Antibody Fv variants against a bacterial glyoxalase/fosfomycin resistance/dioxygenase domain-containing protein

Target sequence: MRVLQQAIRIYTERNQWETAIQFYEVLLGVQCERRVHIAETNVEAAKVGGVLILAADQEILDELRLVNAVYYVDSLDESFSWLKTKGAEILHEPQTVTGGRNLTARHPDGLVVEYFEPAKKKENA

Starting Fv, numbered sequentially along each chain: VH: QVQLQESGPGLVKPSQTLSLTCSFSGFSLRGVLTGVGWIRQPSGKGLEWLAYIRFDGKERYNPSLKSRLTISKDTSKNQVSLKITSVTAADTAVYFCARRYALAIDYWGQGTLVTVSS VL: DIQMTQSTSSLSASVGDRVTITCRASQRIENNFAWYQQKPGKAVKLLIYYASNLQSGVPSRFSGSGSGTDYTLTISSLQQEDFATYFCQQYYSRSYTFGQGTKLEIK

Co-folded model of the target and the binder:
Amino acid sequence: MRVLQQAIRIYTERNQWETAIQFYEVLLGVQCERRVHIAETNVEAAKVGGVLILAADQEILDELRLVNAVYYVDSLDESFSWLKTKGAEILHEPQTVTGGRNLTARHPDGLVVEYFEPAKKKENA
Amino acid sequence: QVQLQESGPGLVKPSQTLSLTCSFSGFSLRGVLTGVGWIRQPSGKGLEWLAYIRFDGKERYNPSLKSRLTISKDTSKNQVSLKITSVTAADTAVYFCARRYALAIDYWGQGTLVTVSS
Amino acid sequence: DIQMTQSTSSLSASVGDRVTITCRASQRIENNFAWYQQKPGKAVKLLIYYASNLQSGVPSRFSGSGSGTDYTLTISSLQQEDFATYFCQQYYSRSYTFGQGTKLEIK
């Protein structure tokens, strides 16, 4: 199991999403890496360096705010097995989502993290 | 595969408490954005939402019925229960449990008929 | 509460027809809107969520459209198994409400 990338999750109303993207582009000195619409939850997601900026309806934001970070991993199944042996609470088990598979866990220290395994692939982009 | 199954008493006398249990499989109520709730349908009538309980334990109730409703969960048993107090003939209906995911109700049980009669 | 109105309570049609069912919300609901199919003796089935997204496993002859207060379910070529009652629903507010239903019957 390897954590390939990490991001802090930022939650915004839909009308503030582009403004937040621009703020972090300037602050971090990088361009937005990708914008994704997540149909299942009607969420807009934008990755800007180490920040994942999410826009959604207020009720969705209310439920998502407990999740502090996302870890991009090479193997979700290995992450799942390891987390269970280390006393993490699995909030949901591996499931298919837009762009790959995920799970959410609360670490023993209380940090809530989405573990995301990107769908294979894409040869070189 | 998501499945939900209602169980209830079939017949309840007026003024008593109606208790319903939803047993489900194919998902966990621990999941972010997940909830389980109840909808009822009187014979030949429309659908009326009653309550749902969220993965985080937050309860939401139909405001017109809130004083009579209690929803609860047993996450380890994959069960959600509903109690309706002080029932009358107006509470006669088919009762459905259903999964709420990302606000939408995406899976329903078959329903169970409850009749309130002396 | 947000009221959901299906102006047609019953609709007669033949297999192969294009059928349109409408629903109006008493206020804007930001596409937090779903269509359901109900048949006697069967579980209620979600057809469309977020106004236009087809639920997995639902035939492509079903489609949803609309925005604001006015929403439409279309069945492009009616099949025998499509005779049922169709309900709209809003989930914009914490108090979910449904339309009264439109029963689709064999002509």

All structures and binding outcomes here are computed predictions, not laboratory measurements.

With the starting Fv as the template, the first variant is heavy Y101T + light N53I, and predicted affinity falls sharply. In the template, heavy Y101 in CDR-H3 rests against target T41, while light N53 in CDR-L2 only grazes target A39. The variant cannot be placed reliably on the target, so its contacts are unknown. Losing the aromatic ring is a plausible cause, but the two changes are not separated.

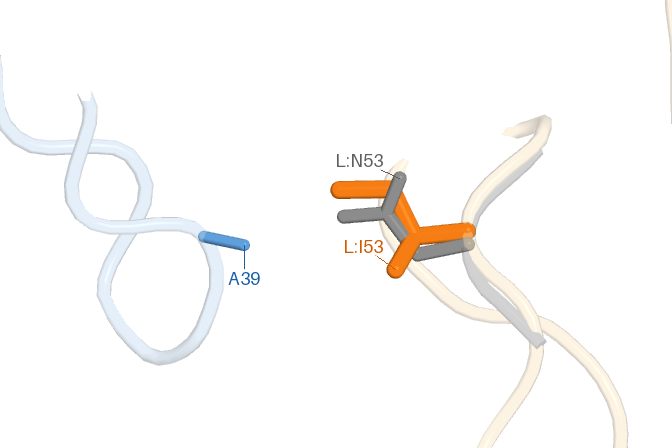
Light N53I near target A39, with the variant laid onto the template's pose, the old side chain in gray, the new one in orange and the target in blue. Each close-up shows one of several predicted models, with close polar atoms joined by dashes; a bond that most other predictions lack is treated as absent in the text.

Heavy R100N is computed to be strongly unfavorable. This CDR-H3 arginine forms a salt bridge with E63 on a target helix, whereas the shorter, neutral asparagine makes no lasting contact. Heavy L33 gains a backbone hydrogen bond to target E63, which seems a poor substitute for the charge pair.

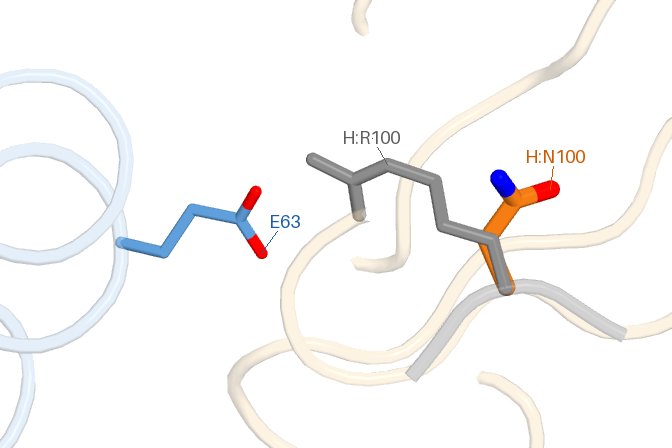
Heavy R100N beside target E63.

With heavy L103F, computed binding goes down steeply. The leucine, in CDR-H3, lies against target E59 and I60, and phenylalanine keeps both neighbors while also reaching target E63. The contacts alone do not explain the loss, although a larger, rigid ring may fit poorly against this helix.

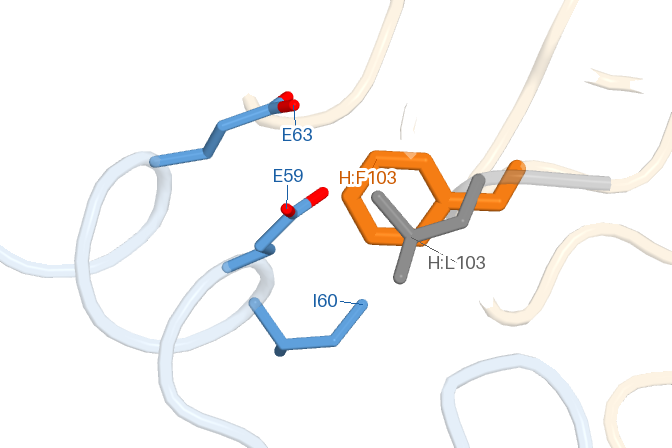
Heavy L103F with target E59, I60 and E63.

Heavy Y101F is predicted to be neutral, and the template keeps its tyrosine. Either ring sits against target T41, which suggests that the hydroxyl contributes little here.

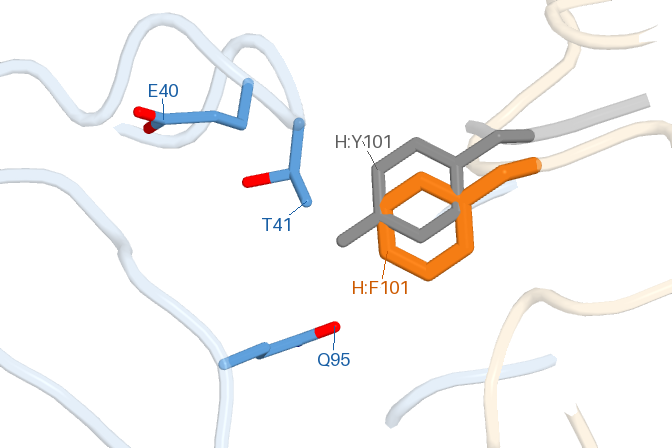
Heavy Y101F among target E40, T41 and Q95.

For heavy R100K + light Y50L, the predicted effect is strongly negative. Lysine preserves the salt bridge with target E63, and the CDR-L2 leucine touches target N42 as the tyrosine does, adding target A39. Elsewhere, heavy Y52 and Y101 gain hydrogen bonds to target E59 and Q95 respectively, while heavy R54 loses its salt bridge with target D62. The cost could lie in that lost bridge, in arginine's broader charged group or in the missing ring, and this pair cannot distinguish them.

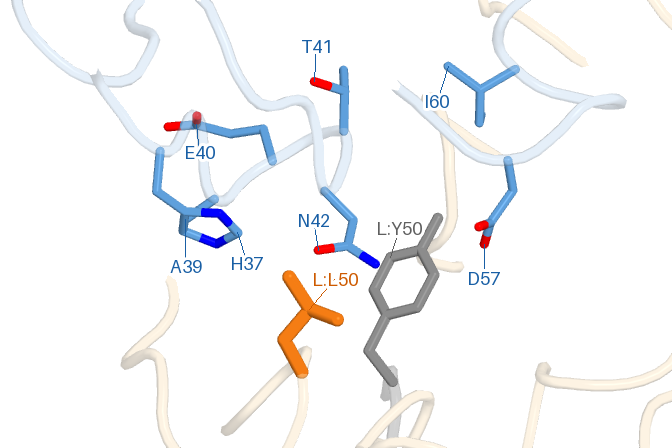
Light Y50L with target H37, A39, E40, T41, N42, D57 and I60.

Heavy A102L + light Y50L is predicted to be highly deleterious. In the template, heavy A102 in CDR-H3 meets target T41 and light Y50 meets target N42, but the variant has no dependable modelled pose. Leucine may be too bulky for the alanine's place, though either change could be responsible.

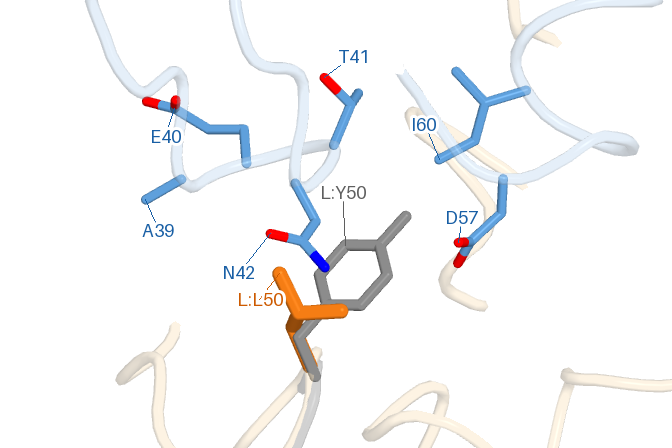
Light Y50L with target A39, E40, T41, N42, D57 and I60.

With heavy A104K, predicted affinity rises. The CDR-H3 alanine has no stable contact with the target, whereas lysine is long enough to donate a hydrogen bond to the backbone of target E40. Target E59 also switches salt-bridge partners, from heavy R60 to heavy R100. The added reach and a positive charge near an acidic surface probably both help. This variant becomes the template.

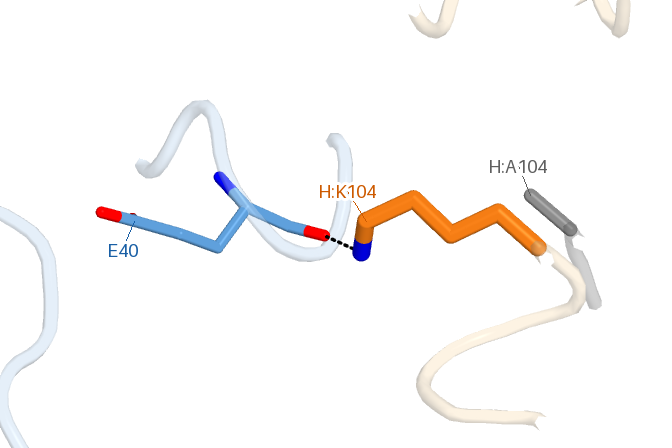
Heavy A104K beside target E40.

Heavy R54E sends computed binding far down. In the current template, this CDR-H2 arginine pairs with target E59 and leans on target E63. Glutamate gives up the salt bridge and puts a negative charge close to target E63, so repulsion is a likely part of the penalty. New contacts from the heavy L33 backbone to target E63 and from light Y49 to target A39 do not compensate.

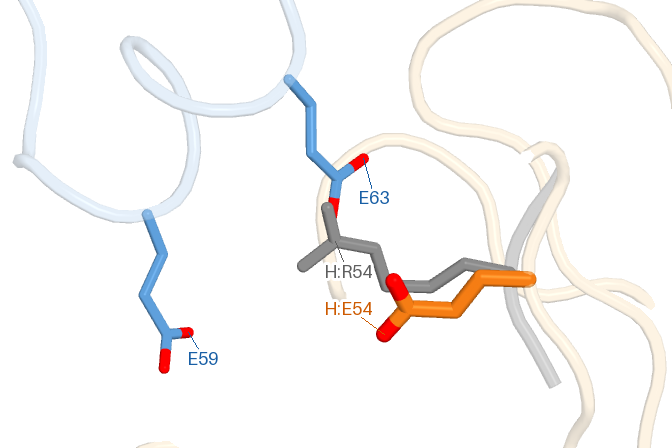
Heavy R54E with target E59 and E63.

Heavy R30K + heavy I105F is computed to be favorable. In CDR-H1, lysine does what arginine did, forming a salt bridge with target E89 and lying along target E89 and L91 on a strand. Position 105 in CDR-H3 makes no persistent target contact with either side chain. Heavy S28 gains a hydrogen bond to the backbone of target L91, and heavy R54 loses its bridge to target E59. The benefit may come indirectly from how the loops settle, but neither change can be credited alone. Both enter the template.

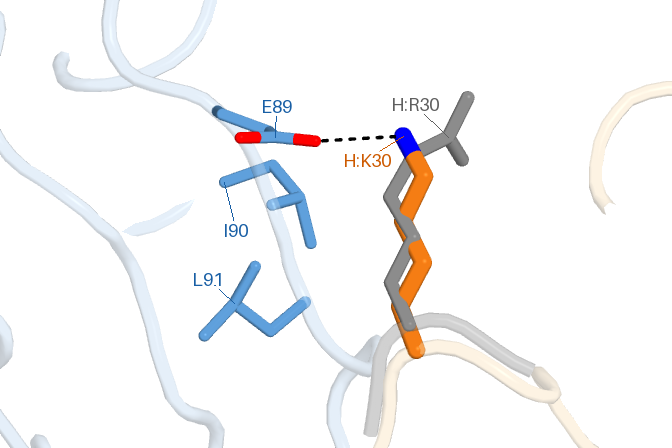
Heavy R30K with target E89, I90 and L91.

For heavy A102L on its own, predicted affinity falls a long way. The alanine's methyl group sits against target T41, and with leucine no reliable binding arrangement emerges. This change is therefore disruptive even without light Y50L, probably because there is little room at this spot.

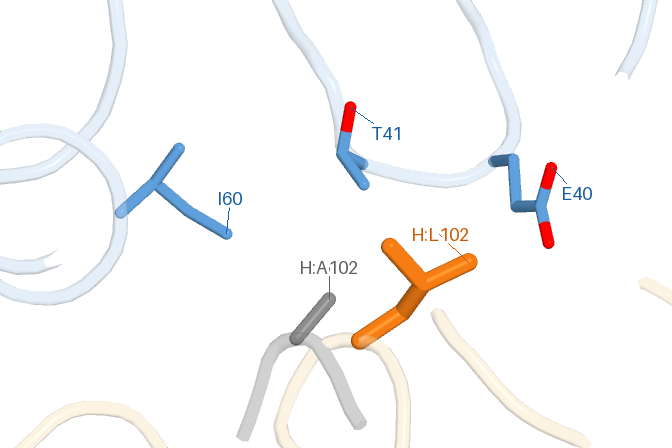
Heavy A102L among target E40, T41 and I60.

The predicted effect of heavy K104N is negative. Asparagine loses the hydrogen bond to the target E40 backbone and finds no regular partner. The heavy S28 bond to target L91 and the heavy Y101 contact with target T41 also disappear. Like alanine, asparagine is short and uncharged, which supports the idea that lysine's length or charge matters.

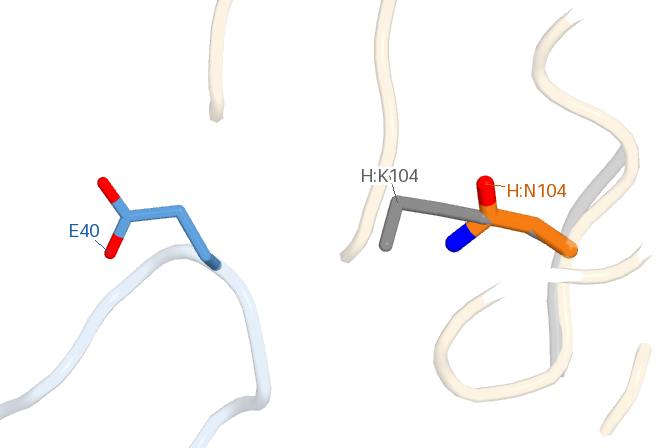
Heavy K104N beside target E40.

Heavy R54N + heavy F55Y is computed to be very unfavorable. In the template, both CDR-H2 residues lie against target E63, and heavy F55 also touches target L66. Asparagine now hydrogen bonds to target E63, while tyrosine keeps the ring's contacts and bonds to that glutamate's backbone. These new bonds may not repay the loss of a positive charge and the cost of taking polar groups out of water. Heavy S28 also loses its bond to target L91.

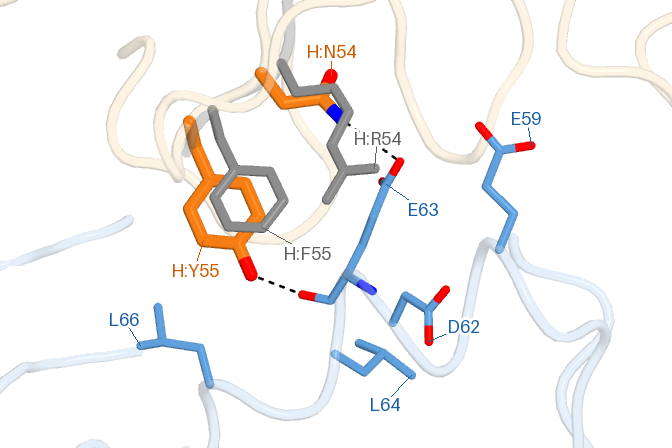
Heavy R54N + heavy F55Y with target E59, D62, E63, L64 and L66.

Computed binding goes down markedly with heavy L33Q. This CDR-H1 leucine nestles among target T41, I60, E63 and L64, and glutamine retains only L64. A polar amide probably suits this largely nonpolar patch poorly. Heavy S28 and Y101 lose their contacts with target L91 and T41, and the variant is not rescued by heavy V32 reaching target L66 or light R94 pairing with target E59.

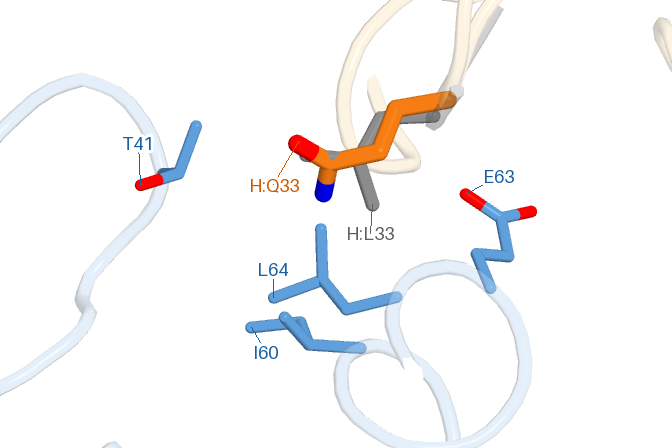
Heavy L33Q among target T41, I60, E63 and L64.

Heavy K30V + heavy T34N is predicted to be deleterious. Valine still touches target L91 but cannot form lysine's salt bridge with target E89. Also in CDR-H1, heavy T34 only brushes target E63, and asparagine there has no consistent contact. Target E59 gains salt bridges with heavy R54 and light R94 while losing a hydrogen bond from heavy Y52. The missing charge at heavy 30 is the likelier cause, although it is not isolated.

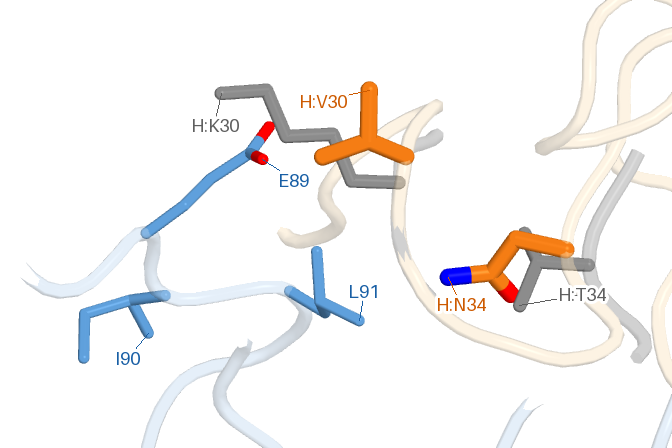
Heavy K30V + heavy T34N with target E89, I90 and L91.

With heavy R54N alone, predicted affinity falls. Arginine's packing against target E63 gives way to a hydrogen bond, heavy S28 loses its bond to target L91, and heavy V32 shifts from target L64 to L66. Both a neutral and an acidic replacement fare worse than arginine, so a long, positive side chain seems to suit this acidic helix even without a salt bridge. The loss is smaller than for heavy R54N + heavy F55Y, suggesting that the tyrosine adds its own cost in that pair.

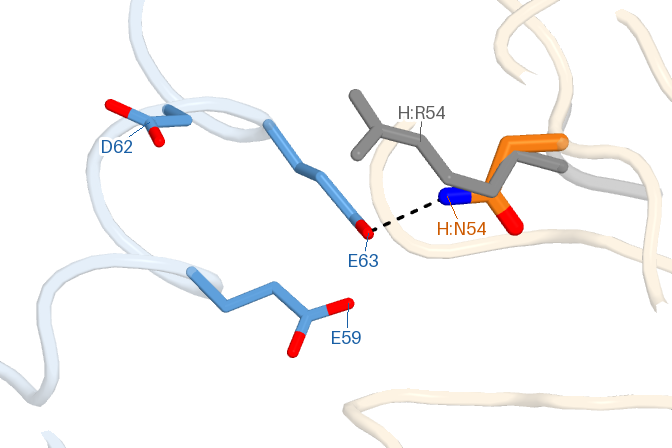
Heavy R54N with target E59, D62 and E63.

Heavy G31Q is predicted to be beneficial. The CDR-H1 glycine makes a backbone-to-backbone hydrogen bond with target L91, and glutamine instead lies against target H92. Heavy S28 also comes into contact with target H92, while heavy V32 moves from target L64 to L66. A side chain here appears to let the loop cover more of the target strand, outweighing the lost bond. The change is kept.

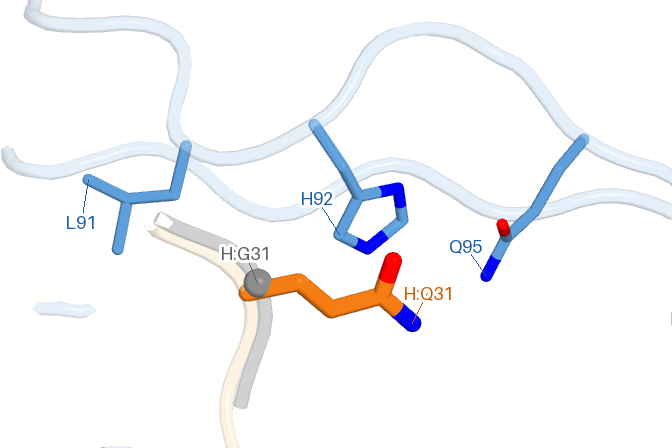
Heavy G31Q with target L91, H92 and Q95.

The best design overall carries heavy R30K + G31Q + A104K + I105F. Its predicted affinity is far above that of the starting Fv, and its interface is modelled with confidence.

Final sequence: VH: QVQLQESGPGLVKPSQTLSLTCSFSGFSLKQVLTGVGWIRQPSGKGLEWLAYIRFDGKERYNPSLKSRLTISKDTSKNQVSLKITSVTAADTAVYFCARRYALKFDYWGQGTLVTVSS VL: DIQMTQSTSSLSASVGDRVTITCRASQRIENNFAWYQQKPGKAVKLLIYYASNLQSGVPSRFSGSGSGTDYTLTISSLQQEDFATYFCQQYYSRSYTFGQGTKLEIK

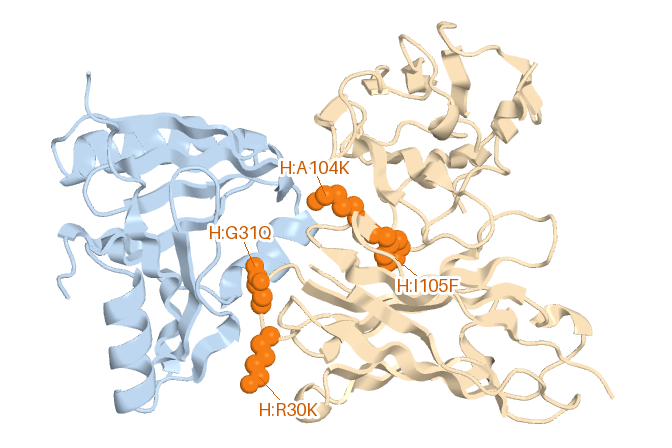
The whole final complex, with the target in pale blue, the binder in pale orange and the side chains that differ from the start as orange spheres.

The predictions favor a binder that meets this target's acidic surface with long, positive side chains on the heavy chain. These are arginine at heavy 100 for target E59 and E63, arginine at heavy 54 beside target E63, lysine at heavy 104 for the target E40 backbone, and a basic residue at heavy 30 for target E89. Alongside them, the predictions favor well-fitted nonpolar groups: leucines at heavy 33 and 103 around target I60, phenylalanine at heavy 55 against target L66, and a small alanine at heavy 102 with tyrosine or phenylalanine at heavy 101 against target T41. Glutamine at heavy 31 suits target H92. Heavy F105 is supported only together with heavy K30, and light Y50, which contacts target N42, is never changed alone.

The predictions argue against negative charge near target E63, extra bulk at heavy 102 or 103, a polar residue at heavy 33, and trading the long basic side chains for short neutral ones, even where the replacement adds a hydrogen bond.